A phenylalanine set between two aspartates in a loop was the most distinctive residue of the site on the target, a bacterial HEAT repeat domain-containing protein. The rest of the site mixed hydrophobic helical residues with acidic and basic side chains. The binder was a nanobody, numbered here sequentially along its chain. All structures and binding effects described are predictions from computation, and none was measured in a laboratory.

Target sequence: MKFKNAFAPTEDELREWAKDPDAEYPDEMSQDWDLILADFDMAPTLITLACEESPNRKFFISCLYILAGDCVRVGVRKAAIEKVENLFKLVPKDAPKDLQLWIKRSQILFEQPSSYEYQGWGYGDLAYNSDT

Starting nanobody: EVQLVESGGGLVQAGESLRLSCAASGSIEGYFIVGWYRQPPGKQREGVAAIFIGGNAYYAESVKGRFAISKANAKNTVYLQMNSLRPEDTAVYYCKVKIAGESYWGQGTQVTVSS

Here is the predicted structure of the unmutated complex.
């Protein structure tokens, strides 16, 4: 599918993209689209779509890992941490276990910022490494 | 928290070049995105060029081959080289940086390209 604006996709566009198991990232952003979407303005949409069943839902969780990790990557940013902690309130109690794990891992990271590592957080690869 | 000041705008003839500079108040090394946006008269702000943390550069289709983004981390400065300028490039140009999910914007510099 083609996005009207890949820098600011709509929730409906992202939902359509999520349902296509053969979907590719927008050509102009293929390697860095997750960095664009890892934004506080996008975060409620990422949480909503992470809770919906789809082949690509873990991509939205990877964006959430990038967002949380960036609170500590270049120094500890307490205001950003508080914003992420407020996002936890948007996650339903019956949310998928991998999204609940994102909350737990983020809380541990904020208690121990030195545990940050780029592959898991900066690339968001922890979204794909469930230990359940 | 980071302050950005753009400079290098002005009035030029079509086909000429300009180089925009964006001075940051602190280190821009390690920011996920550093980039240039523009707002043409009566239009919404649009992306022009960006450098991502991995070093990849992205350009709007309308400026590919004419504009080049770069950064000098030691100077905390982002540049936009604009070649072969056209009247449709007339806009206020904004520097932006993004870290920890937040975007920080400069106040903009006017570029006017006359025919």
């Amino acid at each position: 599918m083609k996005f009207k604006n890949a820098f600011a996709p709509t929730e409906d566009e992202l939902r359509e993209w999520a349902k296509d198991p053969d979907a590719e990232y927008p050509d102009e952003m293929s390697q860095d689209w997750d960095l664009i979407l890892a934004d506080f303005d996008m975060a409620p949409t990422l949480i909503t779509l992470a809770c919906e069943e789809s082949p690509n839902r873990k991509f939205f969780i990877s964006c959430l890992y990038i967002l949380a990790g960036d609170c500590v990557r270049v120094g500890v940013r307490k205001a950003a941490i508080e914003k992420v902690e407020n996002l936890f309130k948007l996650v339903p109690k019956d949310a998928p276990k991998d999204l609940q794990l994102w909350i737990k891992r983020s809380q541990i990271l904020f208690e121990q910022p030195s545990s940050y590592e780029y592959q898991g957080w900066g690339y968001g690869d922890l979204a794909y490494n469930s230990d359940t | 928290e980071v302050q950005l000041v753009e400079s290098g705008g002005g009035l030029v003839q079509a086909g000429e070049s300009l180089r925009l500079s964006c001075a940051a108040s602190g280190s821009i090394e390690g920011y996920f995105i550093v980039g240039w946006y523009r707002q043409p008269p009566g239009k919404q702000r649009e992306g022009v060029a960006a450098i991502f943390i991995g070093g990849n550069a992205y350009y709007a289709e309308s400026v590919k081959g004419r504009f080049a983004i770069s950064k000098a981390n030691a100077k905390n400065t982002v540049y936009l080289q604009m070649n072969s300028l056209r009247p449709e490039d007339t806009a206020v140009y904004y520097c932006k940086v993004k870290i920890a999910g937040e975007s920080y914007w400069g106040q903009g510099t006017q570029v006017t390209v006359s025919s």

Each mutant was made from, and compared with, the best design up to that point, called the template.

## Mutant 1: position 30

The first mutant had serine in place of Gly30, a CDR1 residue whose backbone hydrogen-bonded to target Arg73. It was predicted to bind better and became the template. Ser30 kept the hydrogen bond and also packed against target Val74, so the small side chain probably added contact without disturbing the loop.

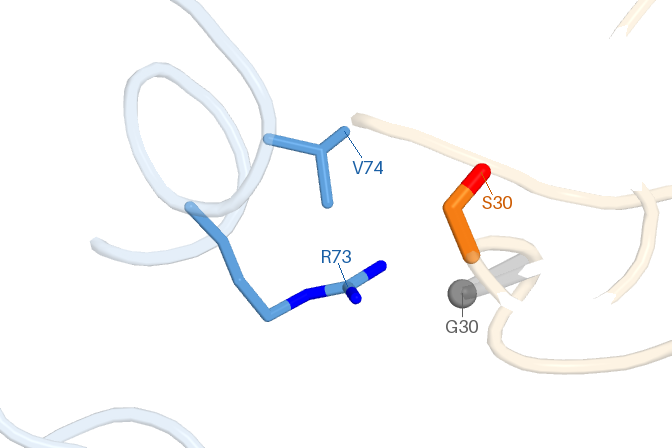
Serine in place of Gly30 beside target Arg73 and Val74, with the old side chain gray, the new one orange and target residues blue. In every panel, a dashed line is a polar contact in that particular model; only those that persist from model to model count as bonds in the text.

## Mutant 2: position 54

Asparagine was put in place of Gly54, a CDR2 residue with no consistent target contact. Predicted binding was worse, and the glycine stayed. Asn54 only grazed target Asp32, which may have been too little to offset the loss of glycine's backbone freedom.

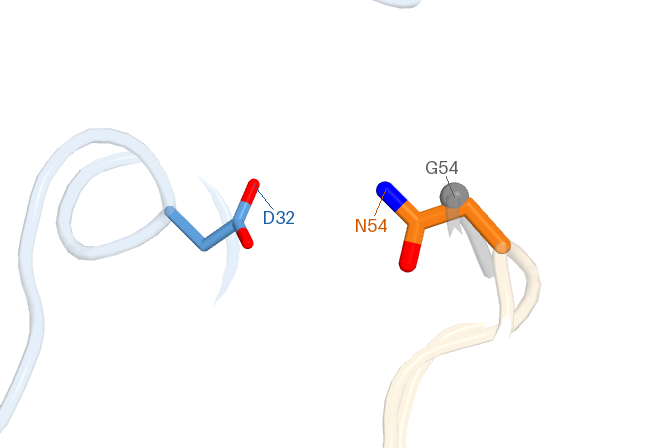
Asparagine in place of Gly54, with target Asp32.

## Mutant 3: positions 32, 52 and 102

This mutant combined leucine in place of Phe32 (CDR1), leucine in place of Phe52 (CDR2) and valine in place of Glu102 (CDR3). Phe32 had packed against target Leu35, Ile66, Asp70 and Arg73, and Phe52 against target Asp32, Leu35 and Ile36. Glu102 had rested on target Phe40 and formed a salt bridge with target Lys83.

The mutant was predicted to bind better, and all three substitutions entered the template. Binder Leu32 touched only Leu35 and Asp70, Leu52 kept the partners of the phenylalanine, and Val102 stayed on Phe40 without the salt bridge. Binder Ile53 now reached Arg73. Smaller aliphatic side chains may have let the loops settle more closely, but this comparison could not assign the gain to any one substitution.

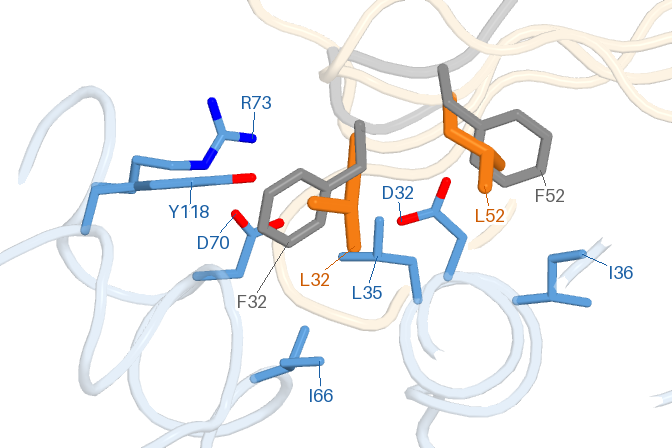
Leucines in place of Phe32 and Phe52, with target Asp32, Leu35, Ile36, Ile66, Asp70 and Arg73.

## Mutant 4: position 99

Leucine was tested in place of Ile99, which in the template packed against target Arg77 from CDR3. The mutant was predicted to bind about as well, and the template was unchanged. Leu99 made the same contact, suggesting that either isomer could cover the aliphatic part of the arginine.

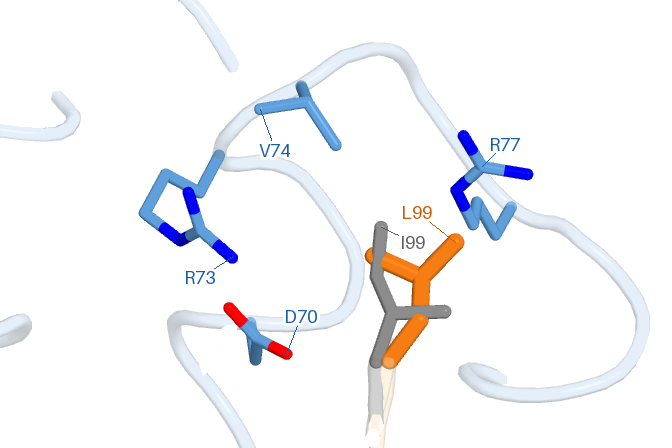
Leucine in place of Ile99, with target Asp70, Arg73, Val74 and Arg77.

## Mutant 5: position 99

The next mutant had valine in place of Ile99, again at the contact with target Arg77. It was predicted to bind far worse and was discarded. Val99 still touched Arg77, so the contacts did not explain the drop. Since leucine was tolerated, the position may have needed the extra carbon that valine lacks.

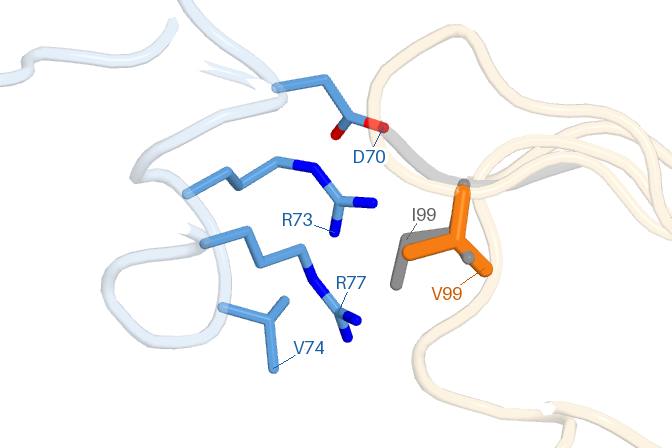
Valine in place of Ile99, with target Asp70, Arg73, Val74 and Arg77.

## Mutant 6: position 52

Glutamine was introduced in place of Leu52, which lay against target Asp32, Leu35 and Ile36. Binding was predicted to be far worse, so leucine remained. Gln52 touched only Leu35, and binder Asn56 and Tyr58 both lost their hydrogen bonds to Asp32, although binder Leu32 gained contact with target Arg73. A polar amide probably suited this hydrophobic helical surface poorly and unsettled the rest of CDR2.

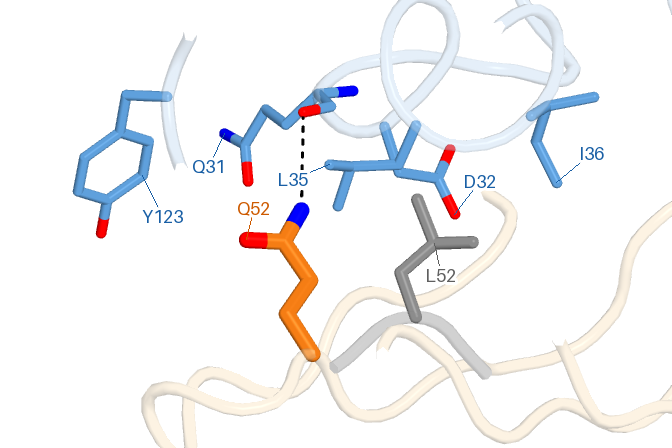
Glutamine in place of Leu52, with target Gln31, Asp32, Leu35 and Ile36.

## Mutant 7: position 31

This mutant carried tryptophan in place of Tyr31, a CDR1 residue that only brushed target Arg73. It was predicted to bind far worse and was not retained.

Trp31 had no lasting target contact. Binder Leu32 lost its packing on target Leu35 and Asp70, and binder Ile53 left Arg73. Elsewhere, binder Tyr58 met target Phe7, Val102 met target Lys83, and Lys96 formed a salt bridge with target Asp39. The larger ring may have reshaped CDR1 and tilted the nanobody away from that loop's contacts.

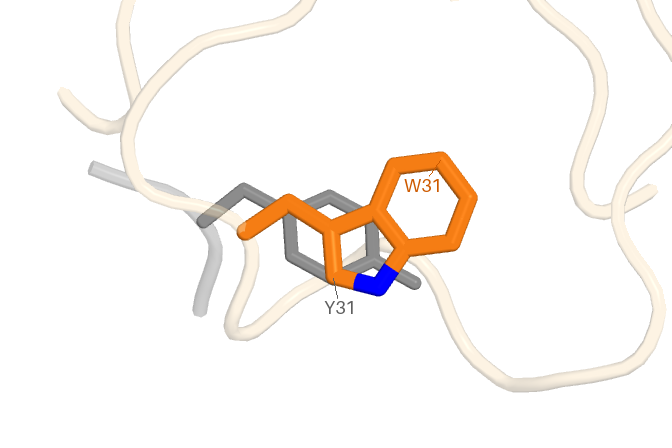
Tryptophan in place of Tyr31, with no target residue near enough to be drawn.

## Mutant 8: position 102

Proline was placed in CDR3 in place of Val102, which packed against target Phe40. The prediction was for far worse binding, and valine was kept. The mutant could not be positioned reliably on the target, so its contacts were unknown. Proline restricts the backbone and lacks an amide hydrogen, either of which could have distorted the loop.

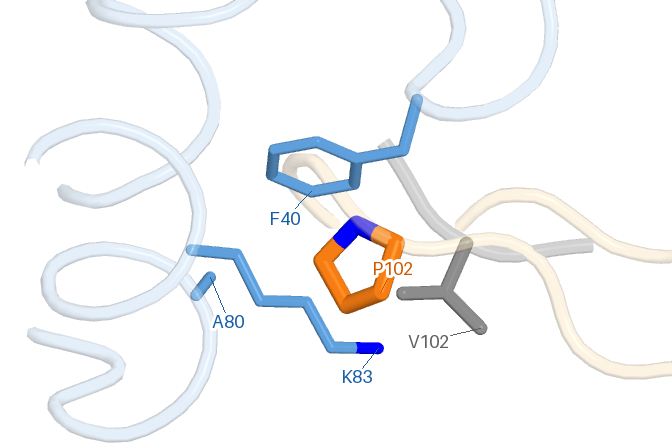
Proline in place of Val102, with target Phe40, Ala80 and Lys83.

## Mutant 9: position 101

Asparagine was tried in place of Gly101, whose backbone in CDR3 hydrogen-bonded to the backbone of target Phe40. This mutant was predicted to bind far worse and was dropped. Its binding arrangement was too uncertain to interpret. The close approach of the two backbones may have left no room for a side chain, or required a conformation that favors glycine.

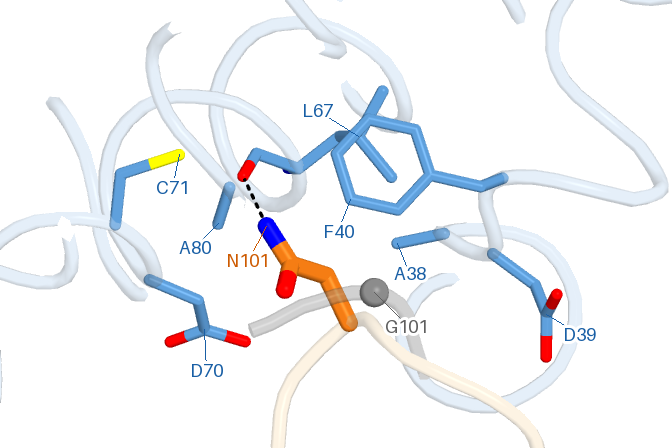
Asparagine in place of Gly101, with target Ala38, Asp39, Phe40, Leu67, Asp70 and Cys71.

## Mutant 10: positions 30, 52 and 58

Here the substitutions were aspartate in place of Ser30, tyrosine in place of Leu52 and phenylalanine in place of Tyr58. Ser30 had contacted target Arg73 and Val74, and Leu52 target Asp32, Leu35 and Ile36. Tyr58, in CDR2, had packed against target Glu28, Met29 and Asp32, hydrogen-bonding to Asp32 and the Met29 backbone.

The combination was predicted to bind worse, and none of it was carried forward. Asp30 and Tyr52 preserved their predecessors' contacts, and binder Ile33 gained target Leu35. Phe58 lay against target Phe7 and Glu28 without hydrogen bonds. Losing the hydroxyl at position 58 was a plausible cause, but its effect was not isolated.

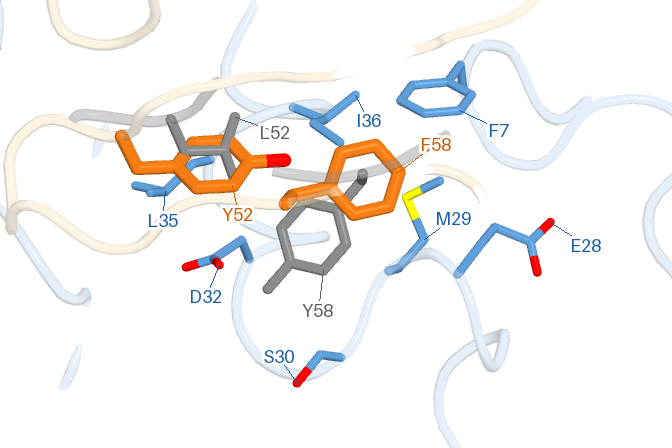
Phenylalanine in place of Tyr58 and tyrosine in place of Leu52, with target Phe7, Glu28, Met29, Asp32, Leu35 and Ile36.

## Mutant 11: position 58

Serine was examined in place of Tyr58, which packed along target Glu28, Met29 and Asp32 and hydrogen-bonded to the last two. Worse binding was predicted, and the template stood. Ser58 made only a hydrogen bond to the Glu28 backbone. Its hydroxyl was probably on too short a side chain to reach Asp32.

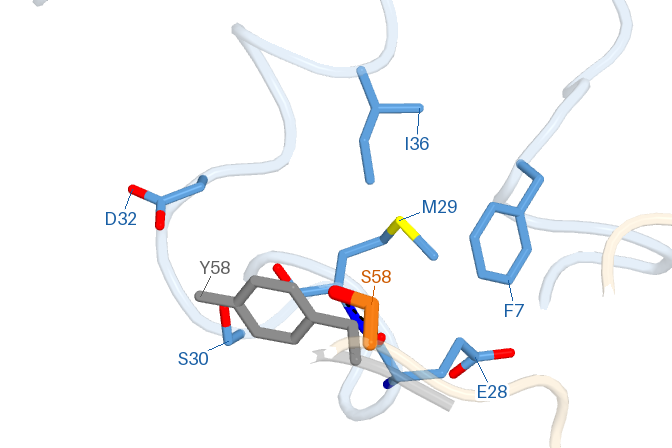
Serine in place of Tyr58, with target Glu28, Met29 and Asp32.

## Mutant 12: position 58

This mutant had tryptophan in place of Tyr58, the same partner of target Glu28, Met29 and Asp32. It was predicted to bind worse and was set aside. Trp58 packed only against target Phe7, suggesting that aromatic bulk could not replace a well-positioned hydrogen-bond donor.

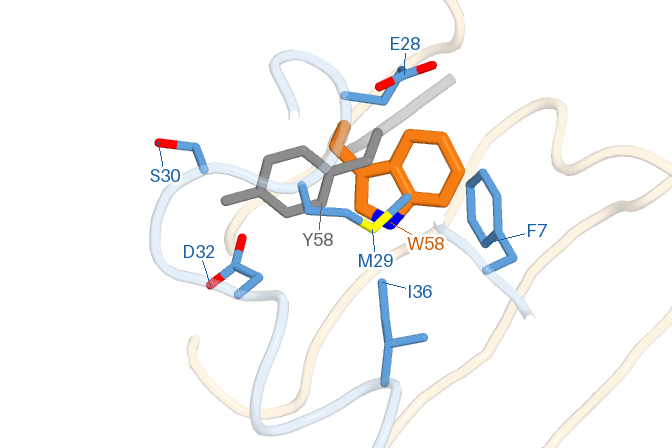
Tryptophan in place of Tyr58, with target Phe7, Glu28, Met29 and Asp32.

## Mutant 13: position 32

Valine was put in place of binder Leu32, which packed against target Leu35 and Asp70. The mutant was predicted to bind worse, so leucine stayed. Val32 reached Leu35 but not Asp70, and binder Ile53 lost contact with target Arg73. The shorter side chain probably underfilled the space between the target's helices.

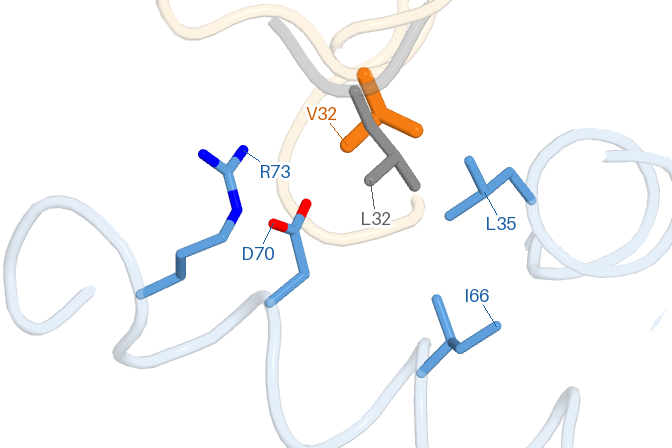
Valine in place of Leu32, with target Leu35, Ile66, Asp70 and Arg73.

## Mutant 14: position 58

Arginine was tested in place of Tyr58, with its packing on target Glu28, Met29 and Asp32 and hydrogen bonds to the latter pair. Predicted binding was essentially unchanged, and tyrosine remained in the template.

Arg58 packed against Met29, hydrogen-bonded to its backbone and formed a salt bridge with Asp32. Binder Ala100 gained contact with target Arg77, while binder Glu61 came near the like-charged Glu28. Unlike the other replacements, arginine reproduced tyrosine's polar links to Met29 and Asp32, which probably explained why it was tolerated.

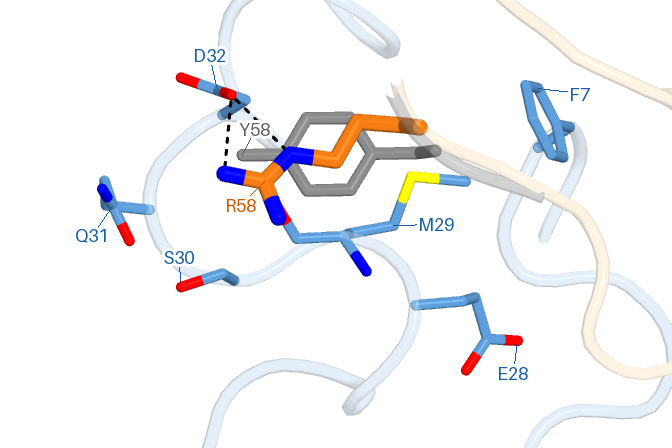
Arginine in place of Tyr58, with target Glu28, Met29 and Asp32.

## Mutant 15: position 32

Phenylalanine in place of binder Leu32 restored the starting residue where leucine had touched target Leu35 and Asp70. This mutant was predicted to bind far worse and was not adopted.

Phe32 kept those contacts and regained target Ile66 and Arg73, and binder Ser103 hydrogen-bonded to target Asp39. However, binder Ser30 lost target Val74, and binder Ile53 lost Arg73. The ring touched more of the target but may have held its neighbors away. Together with the valine result, this suggested a space best fitted by leucine.

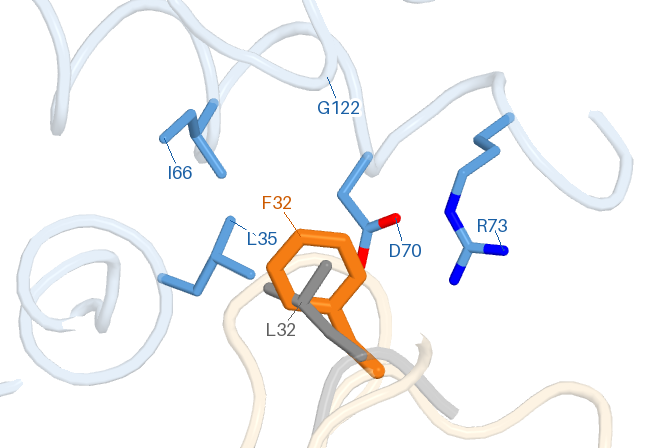
Phenylalanine in place of Leu32, with target Leu35, Ile66, Asp70 and Arg73.

## Mutant 16: position 103

Asparagine was introduced in place of Ser103, a CDR3 residue with no persistent target contact in the template. The mutant was predicted to bind better, and the substitution was kept. Asn103 hydrogen-bonded to target Asp39 and Asp41, while binder Lys98 gained packing on target Ala38 and binder Ala100 on target Arg77. The longer amide probably reached carboxylates that serine could not hold consistently.

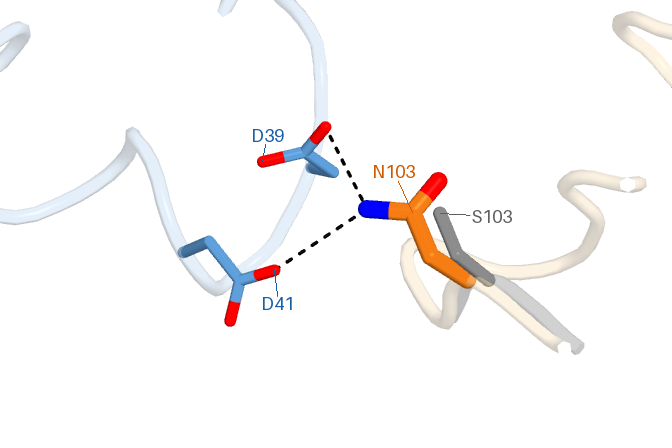
Asparagine in place of Ser103, with target Asp39 and Asp41.

## The best design and the target's preferences

Mutant 16 was the best design overall. It differed from the start by Ser30, Leu32, Leu52, Val102 and Asn103, had a confidently modelled interface, and was predicted to bind far better than the starting nanobody.

Final nanobody: EVQLVESGGGLVQAGESLRLSCAASGSIESYLIVGWYRQPPGKQREGVAAILIGGNAYYAESVKGRFAISKANAKNTVYLQMNSLRPEDTAVYYCKVKIAGVNYWGQGTQVTVSS

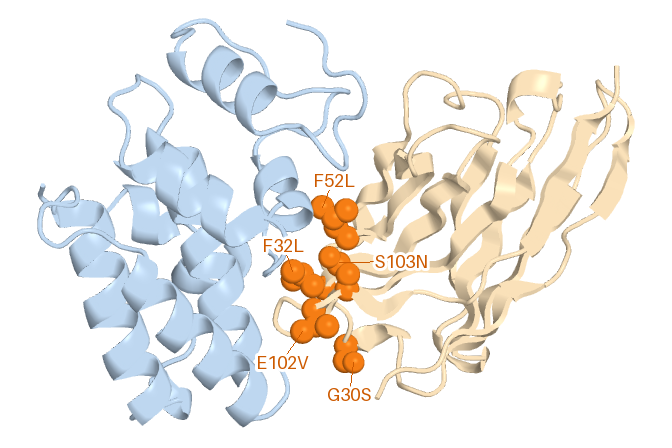
The final complex, with the target pale blue, the binder pale orange and the side chains that differ from the start as orange spheres.

On the helical surface around target Leu35 and Ile36, the predictions favored medium-sized hydrophobic side chains: leucine at binder position 32, and leucine over glutamine at 52. Around target Arg73, Val74 and Arg77, they favored serine over glycine at 30, and isoleucine or leucine at 99.

At the acidic parts of the site, they favored hydrogen-bond donors with enough reach: tyrosine or arginine at 58 for target Met29 and Asp32, and asparagine at 103 for target Asp39 and Asp41. Binder Lys98, never varied, tied into the backbone of target Leu35, Ile36 and Ala38 and paired with Asp39. Target Phe40 was met by the backbone of binder Gly101 and the side chain of Val102.

The predictions argued against shortening the side chain at 32 or 99, adding bulk at 31 or 32, and placing serine or tryptophan at 58. They also disfavored substitutions likely to constrain the loops, namely asparagine in place of Gly54 or Gly101 and proline in place of Val102.